# Shaping a minibinder against FliL

A histidine on a helix of the flagellar protein FliL, from Chromatiales, met polar and hydrophobic side chains alike in the starting complex. Beside it lay a target strand that paired with the second strand of a 63-residue minibinder. All structures and outcomes here were predicted by computation, and none was tested by experiment.

Target sequence: MIESVSHVSLNLFRHCPVRICALLCAISMAQPATAEAEAPPAQAVYESLGPDFTVNLKGSSHYVRVGVQVSTKNPDTVEEIKTHQAALRHAMVLLFSEQTYKGLSKSTQQHKLRLQALDAAISALDEVKANSELTGLYFTRFVME

Starting binder: QRERYIDLPLEDGTILMGTEEDPEYLLNWAKENYEGFTEKDVEYARKNRRVTYEDFIDDYFPQ

In silico complex, binder last:
Amino acid sequence: MIESVSHVSLNLFRHCPVRICALLCAISMAQPATAEAEAPPAQAVYESLGPDFTVNLKGSSHYVRVGVQVSTKNPDTVEEIKTHQAALRHAMVLLFSEQTYKGLSKSTQQHKLRLQALDAAISALDEVKANSELTGLYFTRFVME
Amino acid sequence: QRERYIDLPLEDGTILMGTEEDPEYLLNWAKENYEGFTEKDVEYARKNRRVTYEDFIDDYFPQ
Repeated sequence: MIESVSHVSLNLFRHCPVRICALLCAISMAQPATAEAEAPPAQAVYESLGPDFTVNLKGSSHYVRVGVQVSTKNPDTVEEIKTHQAALRHAMVLLFSEQTYKGLSKSTQQHKLRLQALDAAISALDEVKANSELTGLYFTRFVME
Repeated sequence: QRERYIDLPLEDGTILMGTEEDPEYLLNWAKENYEGFTEKDVEYARKNRRVTYEDFIDDYFPQ
């Protein structure tokens, strides 16, 4: 009958391991540089698509002036935007030249154009087999004259 | 989830356009890049800010 010796040993054993584990956890939280040296959270980067566009609208003497910026959280896409400015600008000109003055008279139509411009920018990068992870497209100027 | 789209109209008739996530980016960019853009222009844009919902865009302009 040696059950009482087992109970005392278990009690001491449980207290000692918990305290040692807590101290080891504190030492581990002193953070091996490799495990805790994470890159900063990705932040959006905004890139201009060059000078403002001036494009004649279809079926009228009106034109549109548009400033365009795109955003991404992927640094590879940032470099692709810079590298492929001409392809991106060409896609914008083609898209804007298809529009009519009447077809852009309302804010909802203008935002549809902005979303179509985002899709056109993504497609232009895809066509050159570039990283195309864009998070947004913005008009820094939109005016019809 | 339904996105909200932002217009920031300026006194000269131009519009800054984007999403509700980034309205301050557009205004800050304009302060740094538009000649003569002041806090009066920022206040005007905020006062005249317009919101458009994504579902109105899709429903209104089917192809």

Each variant was made by editing the baseline, meaning the best binder so far, and was compared with it.

## The loops and the paired strand

The first edit was Y to Q at position 34, a loop tyrosine that hydrogen-bonded to the backbone of target T140 and leaned on R141. After this edit, predicted affinity was far lower. No reliable pose emerged, perhaps because glutamine lacked the ring's reach and packing surface.

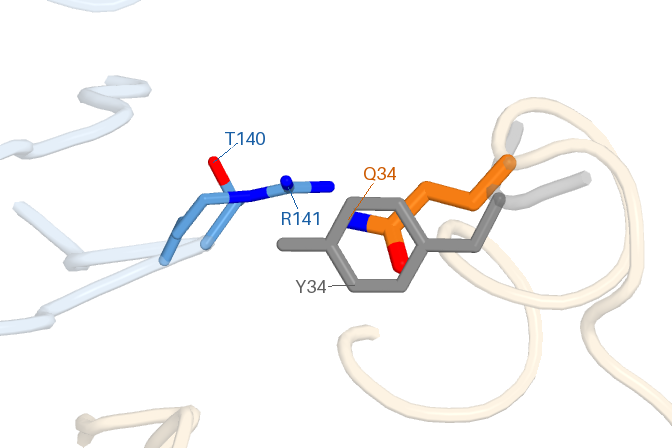
Y to Q at position 34, with the old side chain gray, the new one orange, and target T140 and R141 blue. In every panel, a dashed line is a polar contact in that particular model; the text goes by what most predictions agree on, which may be fewer bonds.

Next came T to E at position 14, R to K at 49, I to L at 57 and F to Y at 61. Binder T14 hydrogen-bonded to target F142's backbone, R49 made no lasting contact, and I57 and F61 rested on the target helix around T108 and K112. This variant was thought far less able to bind. Its placement was uncertain, and no single edit could be blamed.

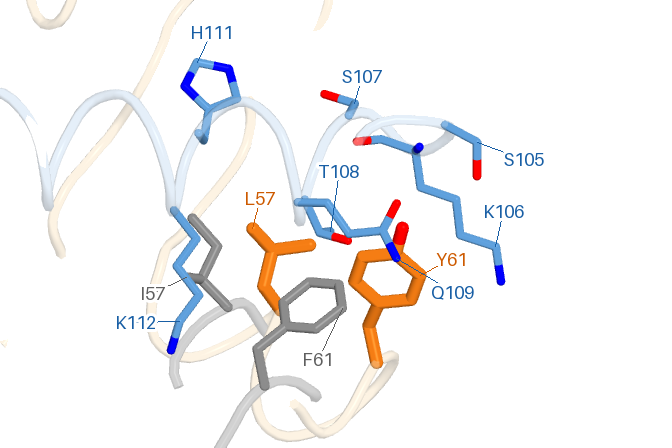
F to Y at position 61 and I to L at 57, overlaid on the earlier pose near target T108, Q109, H111 and K112.

I to T at position 15 came with Y to R at 34. Binder I15 paired with target F142 through the backbone, while Y34 touched target T140 and R141. Considered together, the edits improved modelled binding, and both were kept. Both backbone bonds survived, but R34 sat near the similarly positive target R141, so the contacts did not readily explain the gain.

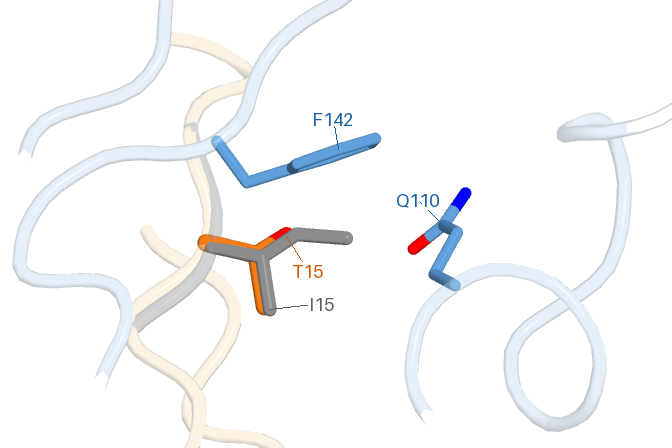
I to T at position 15, with target Q110 and F142.

## Along the target helix

D to Y at position 7 replaced a first-strand aspartate that hydrogen-bonded to target S107 and H111. The computed call was binding far weaker than the baseline's. No dependable pose remained, suggesting that a bulky ring did not fit this polar spot.

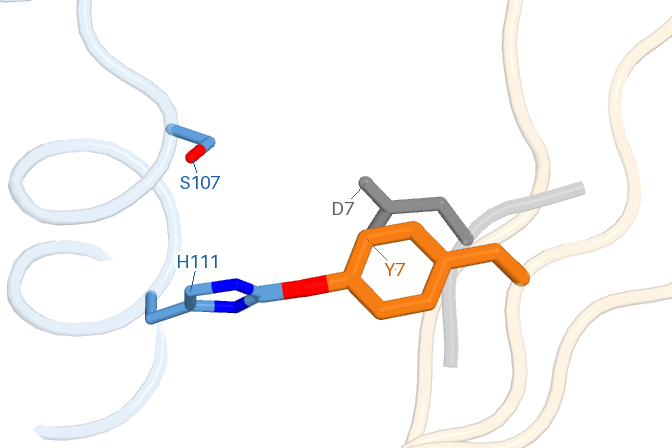
D to Y at position 7, with target S107 and H111.

Another variant combined Y to R at position 5, T to V at 15, Y to G at 25 and I to L at 57. On the target, the binder's Y5 touched H111 and L115, its T15 paired with F142, its Y25 met Y46 and Q69, and its I57 touched H111 and K112. Predicted binding went down sharply. The binder could not be placed reliably; losing both rings plausibly cost packing, though no edit was isolated.

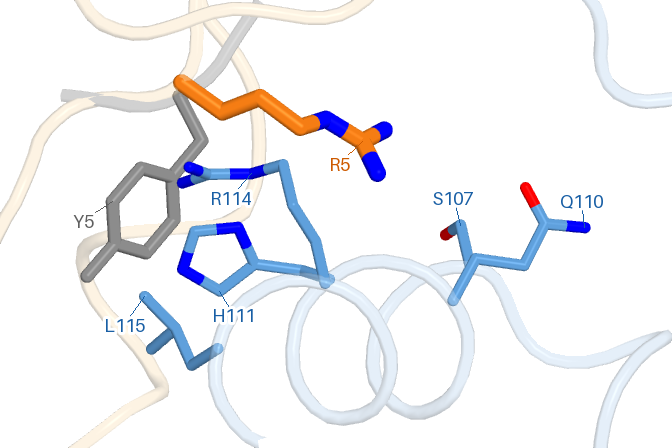
Y to R at position 5, with target H111, R114 and L115.

D to T at position 7 again replaced the aspartate bonded to target S107 and H111. The modelled effect was an improvement, and the edit entered the baseline. T7 kept the bond to target H111, and binder T15 gained one to target F142's backbone. Threonine probably suited the spot by being small, polar and comfortable in a strand.

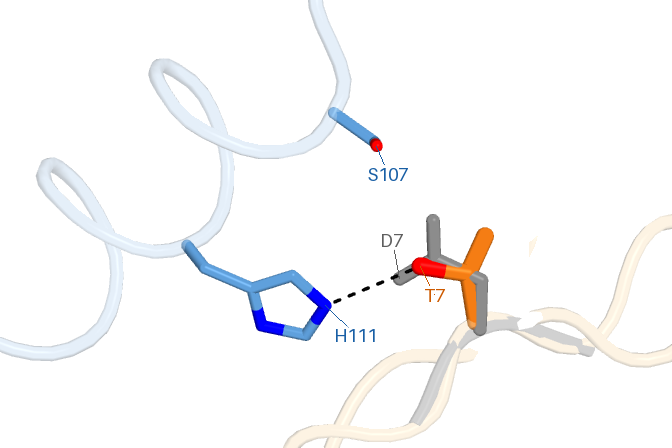
D to T at position 7, with target S107 and H111.

F to Y at position 61 altered a loop residue that by now had no persistent target contact. Afterward, predicted affinity was about the same, and the baseline stood. The tyrosine only grazed target L115 and D119, probably too lightly to matter.

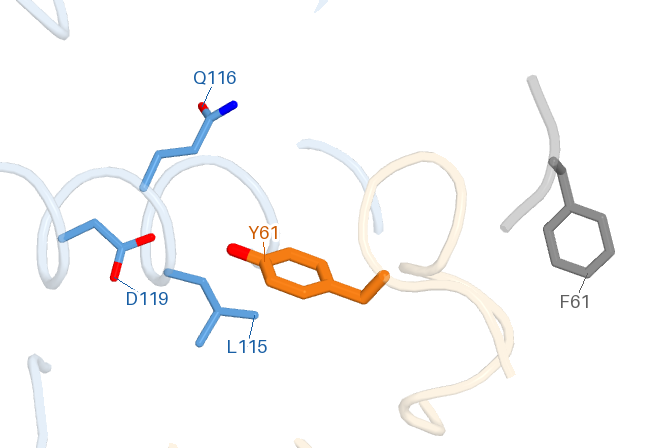
F to Y at position 61, with the old binder overlaid on the new pose near target L115, Q116 and D119.

## Around the target strand

G to A at position 13 added a methyl group where the binder's second strand brushed target F142 and V143. The variant was expected to be far less able to bind. It had no convincing pose. Glycine may have allowed a backbone shape or tight fit unavailable to alanine.

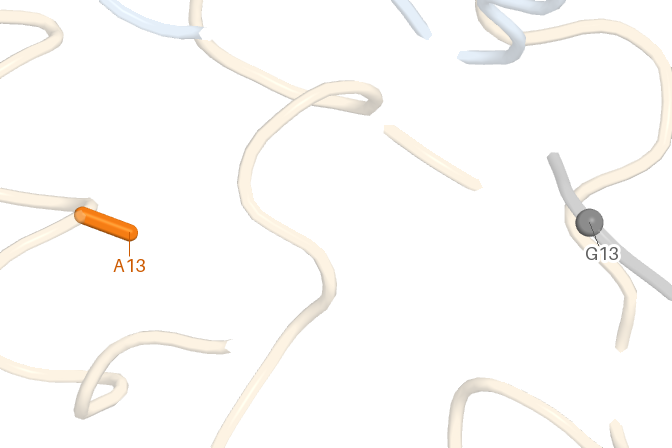
G to A at position 13, overlaid on the earlier pose, with no target residue near enough to draw.

Next door, T to S at position 14 trimmed a residue lying against target R141 and V143. This edit tended to improve modelled binding and was carried forward. Serine retained only the packing against V143, so the contacts left the gain unexplained.

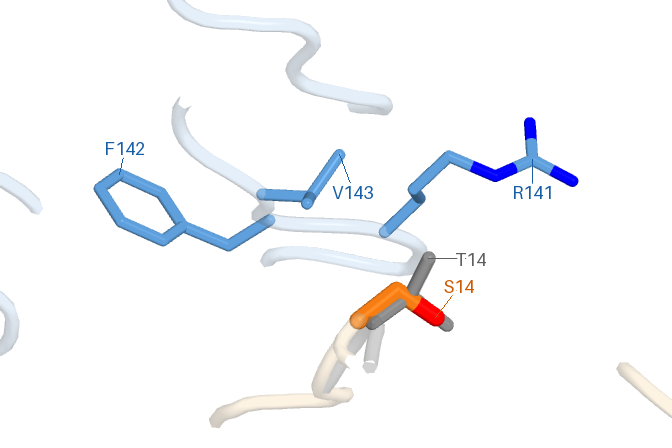
T to S at position 14, with target R141, F142 and V143.

R to V at position 34 replaced the arginine that bonded to target T140's backbone near R141. The prediction called binding greatly weakened. No trustworthy pose formed, despite the removal of a like charge. Since tyrosine and arginine served here while glutamine and valine did not, the position seemed to need a long hydrogen-bond donor.

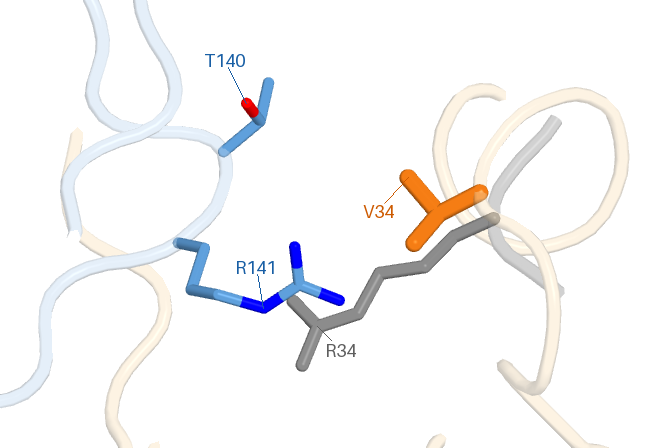
R to V at position 34, overlaid on the earlier pose beside target T140 and R141.

## The binder's third and second strands

P to E at position 23 arrived with T to I at 52, F to Y at 61 and P to N at 62. Binder T52 skimmed target S107, T108 and H111, F61 skimmed target Q116, and neither proline held a contact. Predicted binding went up, and all four edits were kept. Of the new residues, only I52 held a contact, against target S107, while binder T7 gained a hydrogen bond to that serine. Isoleucine may have seated the third strand better, but the credit belonged to the group.

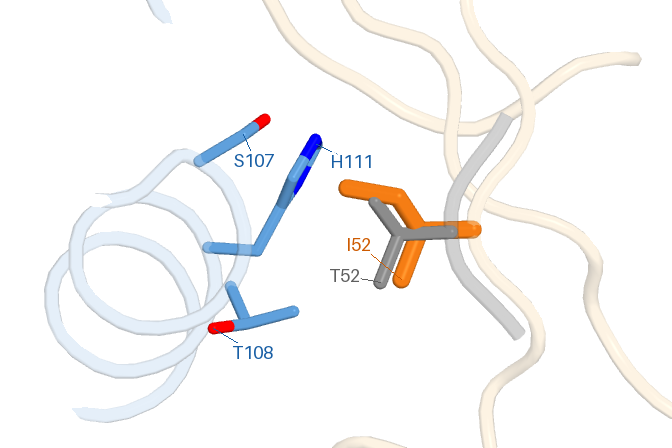
T to I at position 52, with target S107, T108 and H111.

T to I at position 15 reverted a threonine that both paired with target F142 and made an extra bond to its backbone. The computed effect was roughly neutral, so T15 stayed. Isoleucine preserved the pairing and traded the extra bond for packing. This hinted that R34 drove the earlier joint gain, although the surrounding sequence had since changed.

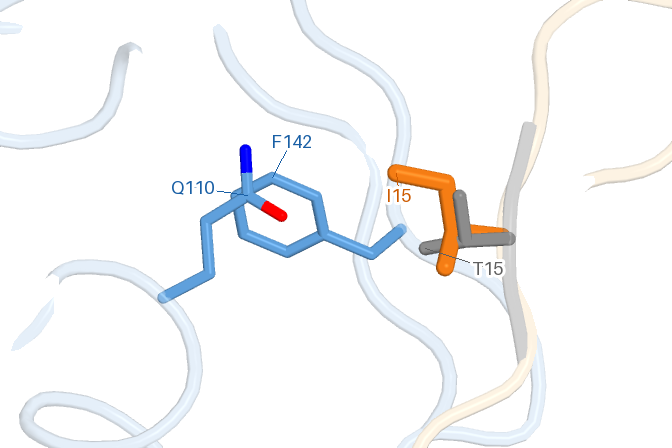
T to I at position 15, with target Q110 and F142.

## The binder's first helix and chain ends

D to A at position 22 removed a helix carboxylate that hydrogen-bonded to target Y46 and lay against Y138. After the edit, predicted affinity was much lower. The pose became uncertain, plausibly because alanine's side chain could not accept a bond from the tyrosine hydroxyl.

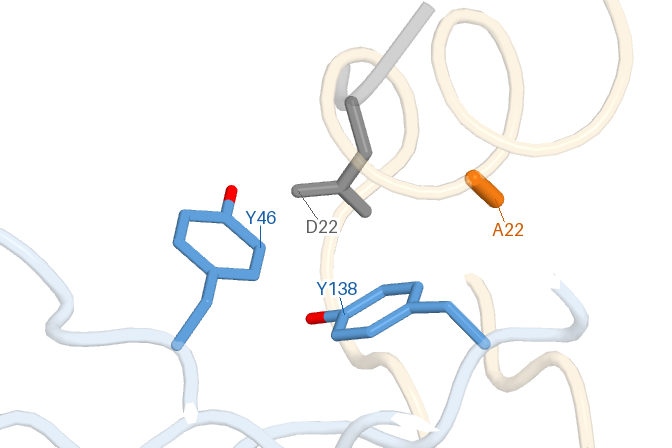
D to A at position 22, overlaid on the earlier pose beside target Y46 and Y138.

W to Y at position 29 shrank a ring resting on target Q69 and T140. The variant was thought about as able to bind, and W29 stayed. Tyrosine covered the same residues, suggesting that either aromatic face sufficed. A salt bridge also appeared between binder D12 and target R141, without evident net benefit.

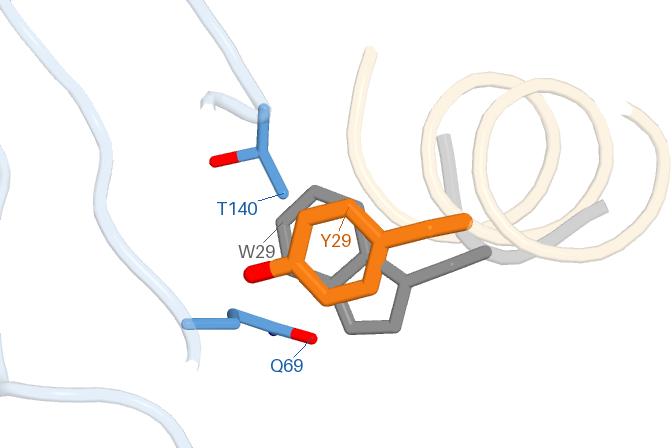
W to Y at position 29, with target Q69 and T140.

R to L at position 2 was joined by D to N at 12, M to K at 17 and D to I at 22. Binder R2 had no stable contact, D12 grazed target R141, and D22 met target Y46 and Y138. Binder M17 nestled among target Q110, H111, F139 and F142, pairing with F139's backbone. Considered together, these edits greatly worsened modelled binding. No clear pose emerged. Burying lysine's charge or losing the carboxylate at 22 could each have been responsible.

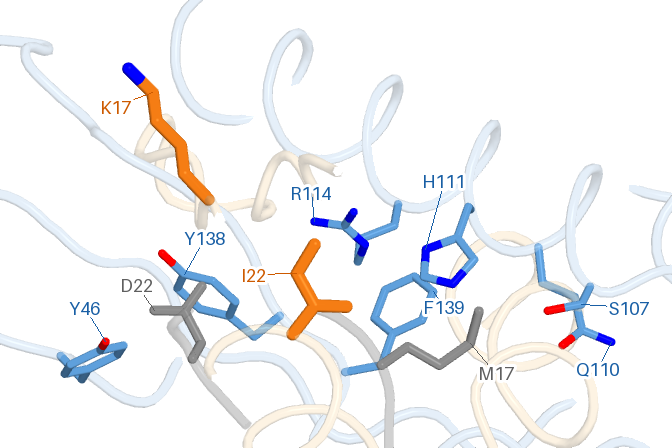
M to K at position 17 and D to I at 22, overlaid on the earlier pose near target Y46, Q110, H111, Y138 and F139.

D to E at position 22 lengthened the acid touching target Y46 and Y138. The computed call was essentially unchanged binding, so D22 remained. Glutamate packed against and hydrogen-bonded to both tyrosines. Set beside the alanine and isoleucine variants, this suggested that the carboxylate mattered more than its reach.

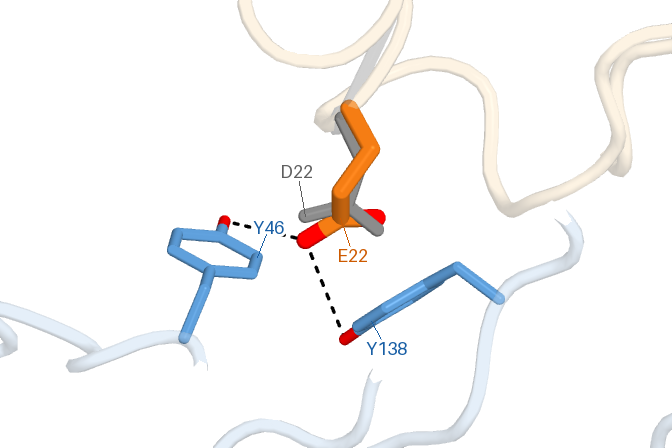
D to E at position 22, with target Y46 and Y138.

R to Y at position 2 and Y to W at 61 changed loop residues without lasting target contacts. Predicted binding stayed about level, and neither edit was kept. Y2 still held no contact and W61 merely brushed target K112, so both probably lay too far out to contribute.

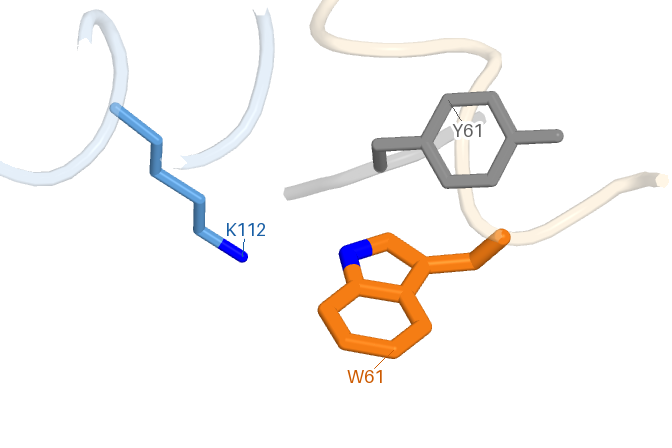
Y to W at position 61, with the old binder overlaid on the new pose near target K112.

## The whole interface

The best design carried T7, S14, T15, E23, R34, I52, Y61 and N62 in place of the starting residues. It was predicted to bind far better than the start, with a confidently modelled interface.

Final binder: QRERYITLPLEDGSTLMGTEEDEEYLLNWAKENREGFTEKDVEYARKNRRVIYEDFIDDYYNQ

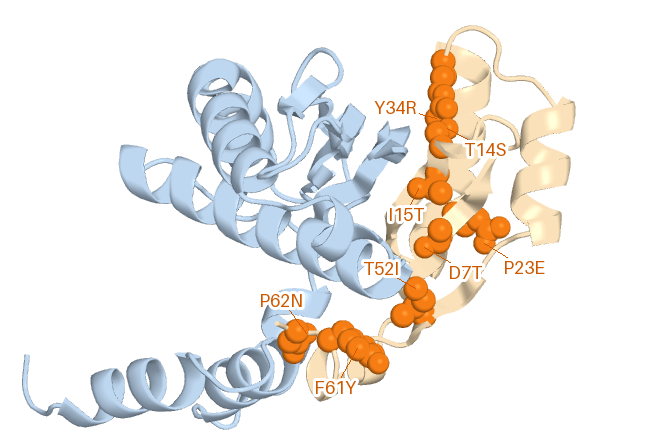
The final complex, with the target pale blue, the binder pale orange, and side chains that differ from the start as orange spheres.

The predictions favored a binder strand paired with target F142 and F139 through positions 15 and 17, with threonine or isoleucine at 15, glycine at 13 and serine at 14. Against target S107 and H111, they preferred a small polar residue at 7, especially threonine. They also favored an acid at 22 facing target Y46 and Y138, an aromatic ring at 29, and a long donor at 34 reaching target T140's backbone. Binder Y5, M17, Y25, I52 and I57 supplied packing, although none was edited alone.

The changes to avoid, by these predictions, were a bulky ring at 7, even a methyl group at 13, loss of the acid at 22, and shorter side chains at 34.